Designing a minibinder for a DUF2693 domain-containing protein

How does a small protein hold on to a surface that is both oily and charged? On this DUF2693 domain-containing protein, the site is largely helical, with methionines and aromatic rings lying among lysines and an arginine. A binder has to cover the nonpolar groups while accommodating the charges beside them. Every structure and outcome here is a computer prediction, not a laboratory measurement.

The target sequence is MATNFKNQMRELMKQAWMLVKVYGFSMADAMKQAWQVLKLKAALKKGVVKFFYQKLNGEIRCTWGTLKEDLIPETKGTERKKNDSLITYYDNEKAAFRSFKIANLIKVG

Our 72-residue starting binder is QSNLSPRLQEEIRRIRELFEAALRDPSVVADPESPAARGFSLGFLAIIAGMSLRQMREALEVMLEVAAEEAQ

Modelled complex:
């Protein structure tokens, strides 16, 4: 029971260190980024969420996405992917799944 | 908002001292024997807003454990 908080904090810190080591974030920025990512993932499971990220071509995407079970098509076996650097979401406007690097998340809401 | 017990005041001071030390020496991020780095303190403060003192201590412990692992 009490270990749930420690597990969440451990996940957060591992993501922060990946951002430092791979993407050159300062630790302060890495922790803020990892926190935003954690909050976005939780919100996506609860409903449709507005958020902004930078696409690979440098343009900013504003999107409404979700991962709430009753709002997405059935998916099998792909939820276990070892892509700690990516978020996958269902794009509500395009009716399709999209992924982006957590390093490119700009803001939620 | 009341006066905290002397024991709780001491625990808060120790946590603050760890954060302040990390702020002064950014290189401590790579050293598991050092307090959290300056970056830890700022990002950590943003994360722990609203946490109890117990949760804050647990978060600091995890942060130091992971920092030690990442230094290997």
């Amino acid at each position: 029971m009490a270990t749930n908080f420690k597990n969440q904090m451990r996940e957060l810190m591992k993501q922060a260190w990946m951002l430092v080591k791979v993407y050159g974030f300062s630790m302060a920025d890495a922790m803020k980024q990892a926190w935003q990512v954690l909050k976005l993932k939780a919100a996506l499971k609860k409903g449709v969420v507005k958020f902004f990220y930078q696409k690979l071509n440098g343009e900013i995407r504003c999107t409404w996405g979700t991962l709430k079970e009753d709002l997405i098509p059935e998916t099998k076996g792909t939820e276990r992917k070892k892509n700690d650097s990516l978020i996958t979401y269902y794009d509500n406007e395009k009716a399709a799944f999209r992924s982006f690097k957590i390093a490119n998340l700009i803001k939620v809401g | 908002q009341s006066n905290l017990s002397p024991r709780l005041q001491e625990e808060i001071r120790r946590i603050r001292e760890l954060f302040e030390a990390a702020l002064r020496d950014p290189s401590v991020v790579a050293d598991p024997e050092s307090p959290a780095a300056r970056g830890f303190s700022l990002g950590f403060l943003a994360i722990i807003a609203g946490m109890s003192l117990r949760q804050m201590r647990e978060a600091l412990e995890v942060m130091l454990e992971v920092a030690a692992e990442e230094a290997q």

In the starting model, the binder's fourth helix runs along target Phe5, Met9, Arg10, Met13 and Trp17, while binder Phe40, Phe44 and Ile47 gather around target Met31. We compare each design with the parent sequence, meaning the best one so far.

1. We begin in the binder's first helix with Ile12Val, whose predicted affinity probably stays level with the parent's. Ile12 has no stable contact with the target, whereas the smaller valine rests against target Trp17. The new contact brings no evident benefit, so we keep the parent.

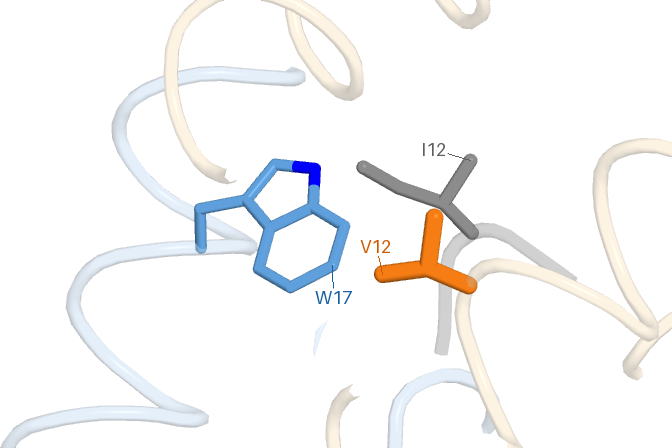
Ile12Val beside target Trp17, with the old side chain gray, the new one orange and target residues blue, as in all the close-ups. Dashes in these pictures mark polar contacts in a single prediction; the description keeps to bonds found in a majority of the models.

2. Incorporating Gly39Ser, Met51Ala and Ala67Lys is predicted to reduce affinity. In the parent, loop residue Gly39 grazes target Ala28, Met51 covers target Phe5 and Met9, and Ala67 meets target Trp17. The variant cannot be placed reliably. Shortening Met51 may uncover a nonpolar patch, but we cannot separate the three effects.

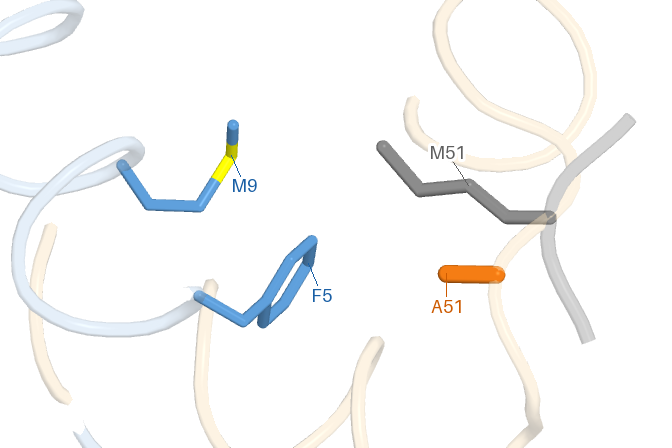
Met51Ala with target Phe5 and Met9.

3. Phe44Val, Glu61Val and Glu65Ala, when placed in the parent sequence, shift predicted binding unfavorably. Phe44, in the third helix, lies against target Met31, and the glutamates brush target Lys6 and Arg10. No dependable complex emerges. Losing a ring could matter, as could losing two acids near positive charges.

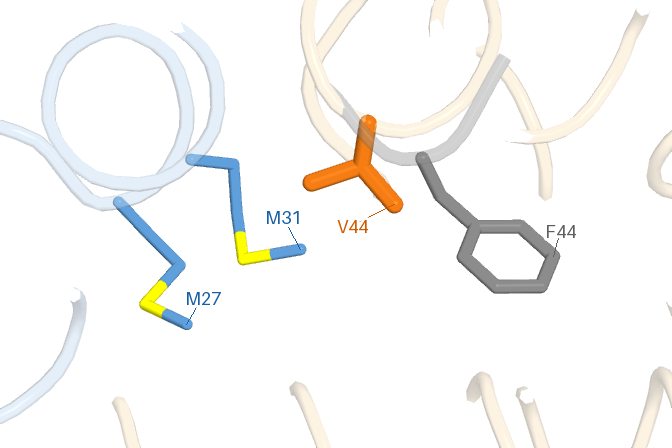
Phe44Val with target Met27 and Met31.

4. For the Glu70Arg variant, predicted binding probably deteriorates. Glu70, near the end of the fourth helix, touches target Trp17 and forms a salt bridge and a backbone hydrogen bond with target Lys21. With arginine, the binder's position becomes uncertain, plausibly because repulsion replaces attraction.

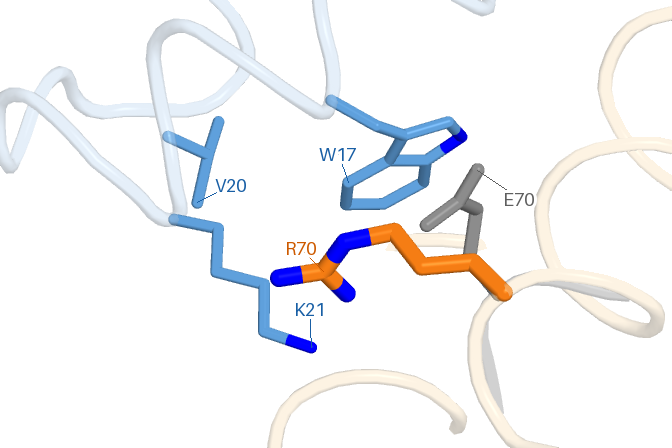
Glu70Arg with target Trp17, Val20 and Lys21.

5. The Ala30Arg variant is predicted to bind far more avidly than the parent. Neither residue at this second-helix position makes lasting contact with the target, so local contacts don't explain the gain. The whole binder shifts, bringing its Leu4 onto target Trp17 and its Leu8 onto target Trp17 and Met27. Binder Ile47 leaves target Leu12, and Glu70 loses its backbone hydrogen bond. The effect is presumably indirect, and this design becomes the parent.

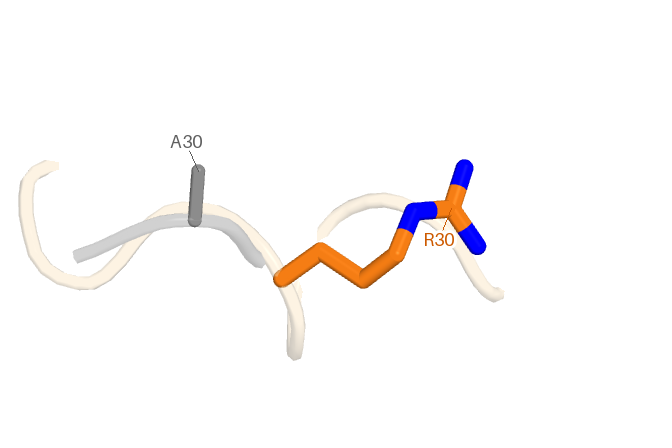
Ala30Arg, with no target residue near enough to draw.

6. With Phe44Asp, predicted affinity sinks far below the parent's. The phenylalanine now sits against both target Ala28 and Met31, and with aspartate there is no trustworthy model of the complex. A short, charged side chain is costly to take out of water, and it probably cannot cover this nonpolar spot as the ring does.

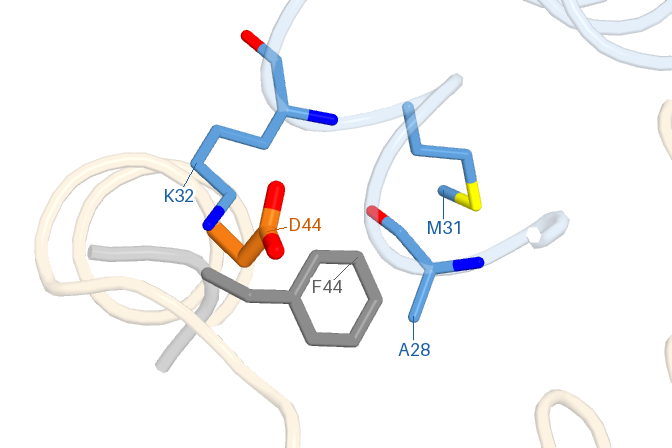
Phe44Asp with target Ala28, Met31 and Lys32.

7. Incorporating Glu58Lys is expected to reduce affinity sharply. Glu58, in the fourth helix, hydrogen-bonds to target Thr3 and leans on target Phe5. The lysine variant has no well-defined placement. Lysine cannot accept a hydrogen bond through its charged tip, and it may also be repelled by target Lys6 nearby.

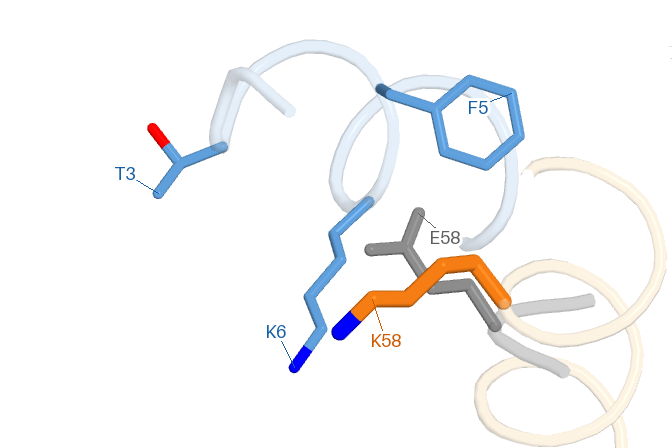
Glu58Lys with target Thr3, Phe5 and Lys6.

8. Val62Lys, Val66Trp and Glu70Tyr, placed together in the fourth helix, move predicted binding strongly in the unfavorable direction. In the parent, Val62 fits among target Lys6, Met9 and Arg10, Val66 meets target Met13 and Trp17, and Glu70 pairs with target Lys21. The variant yields no credible arrangement. Repulsion, crowding and the loss of that pairing are all possible causes.

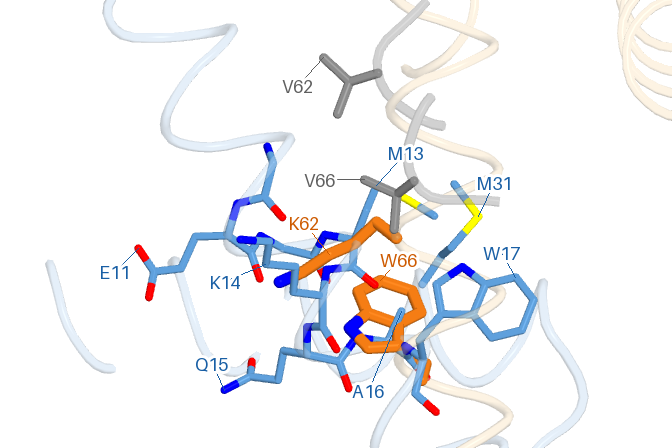
Val62Lys and Val66Trp with target residues including Arg10, Met13, Trp17 and Met31.

9. For the variant carrying Phe44Tyr, Arg54Tyr and Glu61Gln, predicted binding deteriorates greatly. Tyr44 keeps target Met31 but loses target Ala28. Tyr54 gives up the arginine's slight contact with target Thr3, and neutral Gln61 loses the salt bridge to target Lys6. Elsewhere, binder Met51 leaves target Trp35. These replacements look modest, and we cannot tell which one matters most.

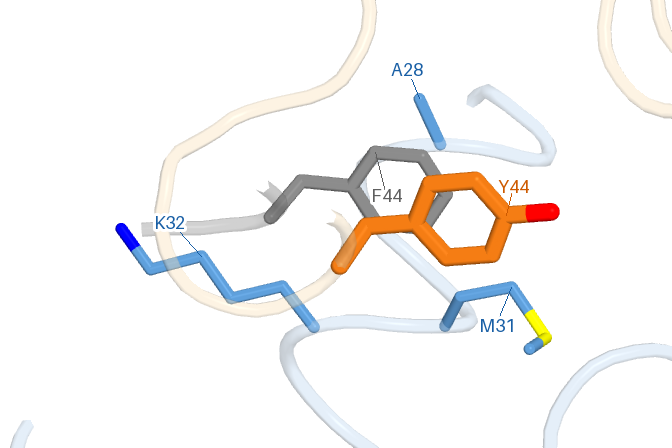
Phe44Tyr with target Ala28, Met31 and Lys32.

10. A design with Glu11Tyr, Phe19Asn and Ile47Thr is predicted to bind much less avidly than the parent. Glu11, in the first helix, touches target Ser26 and hydrogen-bonds to the backbone of target Met27, whereas tyrosine only rests on Met27. Asn19 loses a marginal contact with target Met31, and Thr47 keeps target Trp35 but not Lys32. Binder Ile15 also leaves target Met27, Ala28 and Met31, suggesting that the first helix loosens.

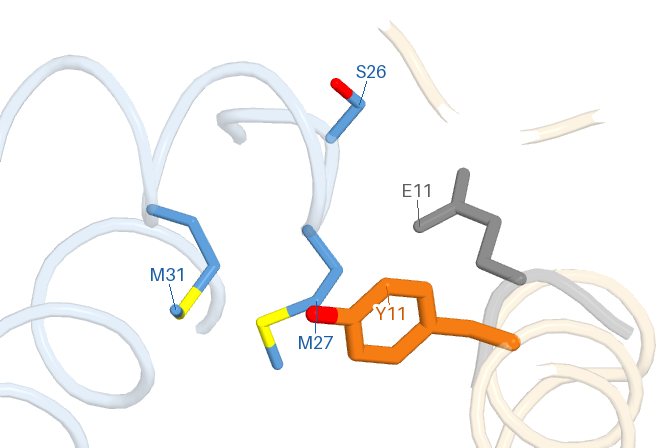
Glu11Tyr with target Ser26, Met27 and Met31.

11. With Ile12Val, Met63Phe and Val66Ser, predicted affinity probably rises above the parent's. Position 12 touches target Trp17 with either side chain. Met63 reaches target Met13 and Met31, and phenylalanine adds target Met27, perhaps because a flat ring suits a cluster of flexible methionines. Ser66 stays against target Met13 and trades nonpolar contact with Trp17 for a hydrogen bond. Although binder Glu69 loses its salt bridge to target Arg10, all three replacements go forward in the new parent.

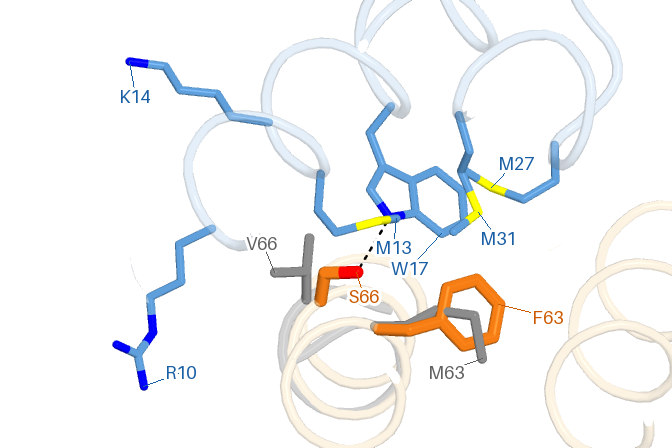
Met63Phe and Val66Ser with target residues including Met13, Trp17, Met27 and Met31.

12. Incorporating Glu11Pro is predicted to lower affinity substantially. Proline retains neither the contact with target Ser26 nor the hydrogen bond to the target backbone, and it may distort the first helix. The binder shifts: its Leu4 and Val12 leave target Trp17, and its Leu8 leaves target Val20. Binder Phe40 moves onto target Met13, Trp17 and Met27, apparently without making up the loss.

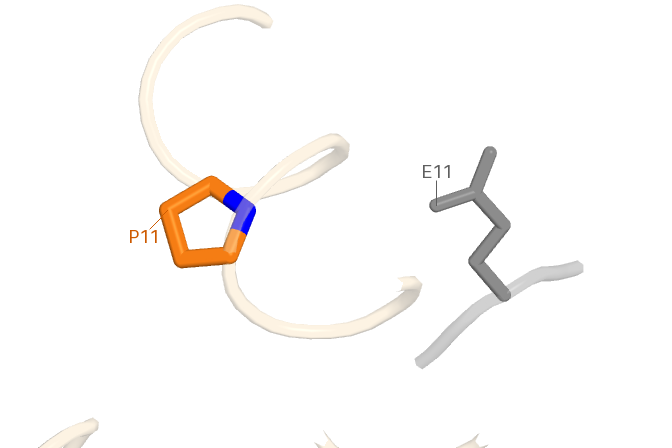
Glu11Pro, with no target residue within drawing range.

13. Val12Ala, Glu58His and Phe63His, when placed in the parent, give a large unfavorable shift in predicted binding. They alter the contacts with target Trp17, with target Phe5 and Lys6, and with the target's methionine cluster, respectively. The resulting complex is too uncertain to inspect. Histidine may be too polar for that cluster, though either of the other replacements could contribute.

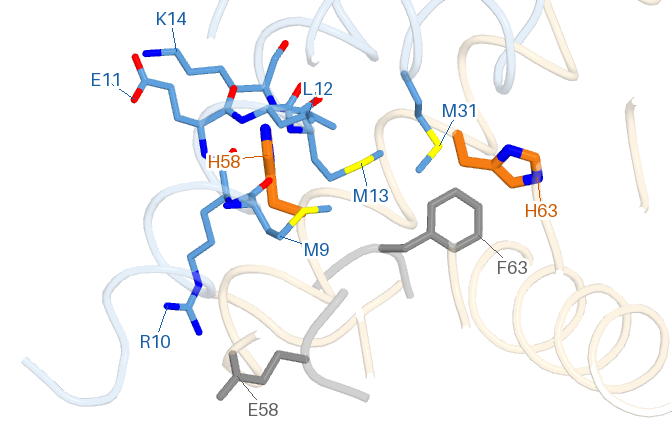
Phe63His and Glu58His with target residues including Met9, Arg10, Met13 and Met31.

14. For the Leu8Ile, Ala67Asp and Glu70Lys variant, predicted binding deteriorates markedly. In the parent, Leu8 lies across target Trp17 and Val20, Ala67 skims the same tryptophan, and Glu70 pairs with target Lys21. We get no reliable placement for the variant. The charge reversal recalls design 4, but here it shares suspicion with a differently branched side chain and an acid beside the ring.

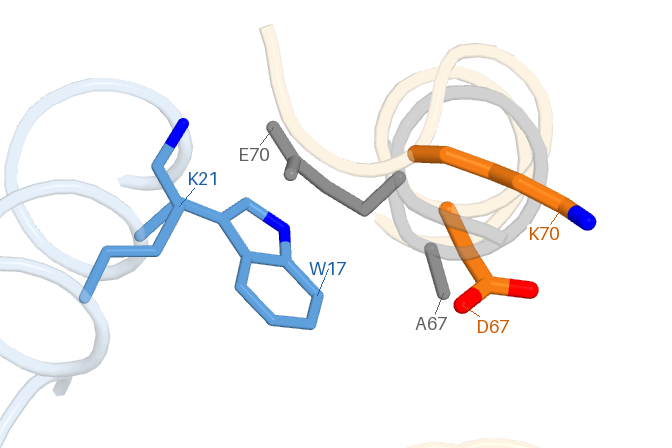
Glu70Lys and Ala67Asp with target Trp17 and Lys21.

15. The Ser66Asp variant is expected to bind far less avidly than the parent. Like serine, aspartate touches target Met13 and hydrogen-bonds to target Trp17, so those contacts alone don't explain the drop. The binder shifts, and its Leu4, Leu8 and Glu11 lose target Trp17, Val20 and Ser26, respectively. Perhaps a charge is too costly to bury here.

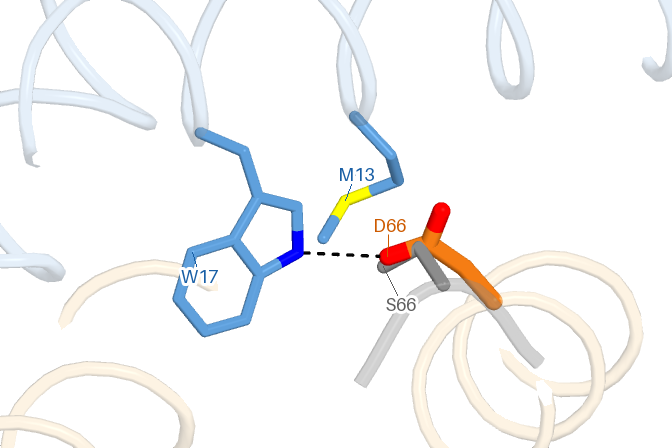
Ser66Asp with target Met13 and Trp17.

16. The Ser66Val variant's predicted affinity probably stays level with the parent's. Valine gives up the hydrogen bond but lies against target Arg10, Met13 and Trp17, and binder Glu69 regains its salt bridge to Arg10. We keep the parent. Since serine is dispensable, and Ile12Val made little difference in an earlier background, Phe63 is the likeliest source of the gain in design 11, although it is never tested alone.

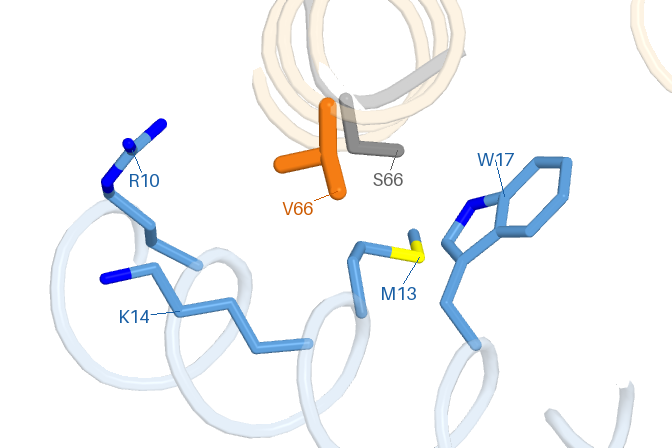
Ser66Val with target Arg10, Met13, Lys14 and Trp17.

The best overall is design 11, carrying Ile12Val, Ala30Arg, Met63Phe and Val66Ser. It has a confidently modelled interface and is predicted to bind far better than the starting binder.

Its sequence is QSNLSPRLQEEVRRIRELFEAALRDPSVVRDPESPAARGFSLGFLAIIAGMSLRQMREALEVFLESAAEEAQ

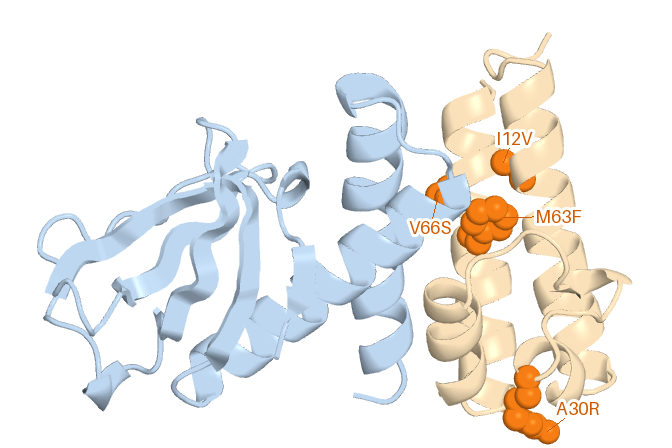
The final complex, with the target pale blue, the binder pale orange and side chains that differ from the start shown as orange spheres.

So what does this target want? The predictions favor a nonpolar center, with binder Phe63 against target Met13, Met27 and Met31, and binder Phe44 and Ile15 over target Ala28 and Met31. Binder Leu4, Leu8 and Val12 cover target Trp17, while binder Ile47, Met51 and Val62 extend the contact to target Trp35, Phe5 and Met9. Many of these are supported only by modelled contacts or grouped replacements. Position 66 does well with a small, uncharged residue, either serine or valine.

Around that center, the predictions favor acids: binder Glu58 and Glu61 near target Lys6, Glu65 at target Arg10, Glu70 at target Lys21, and Glu11 at the backbone of target Met27. They also favor arginine at binder position 30, for reasons that direct contacts leave unexplained. They argue against positive charge at binder positions 58 and 70, aspartate at 44 or 66, and proline at 11.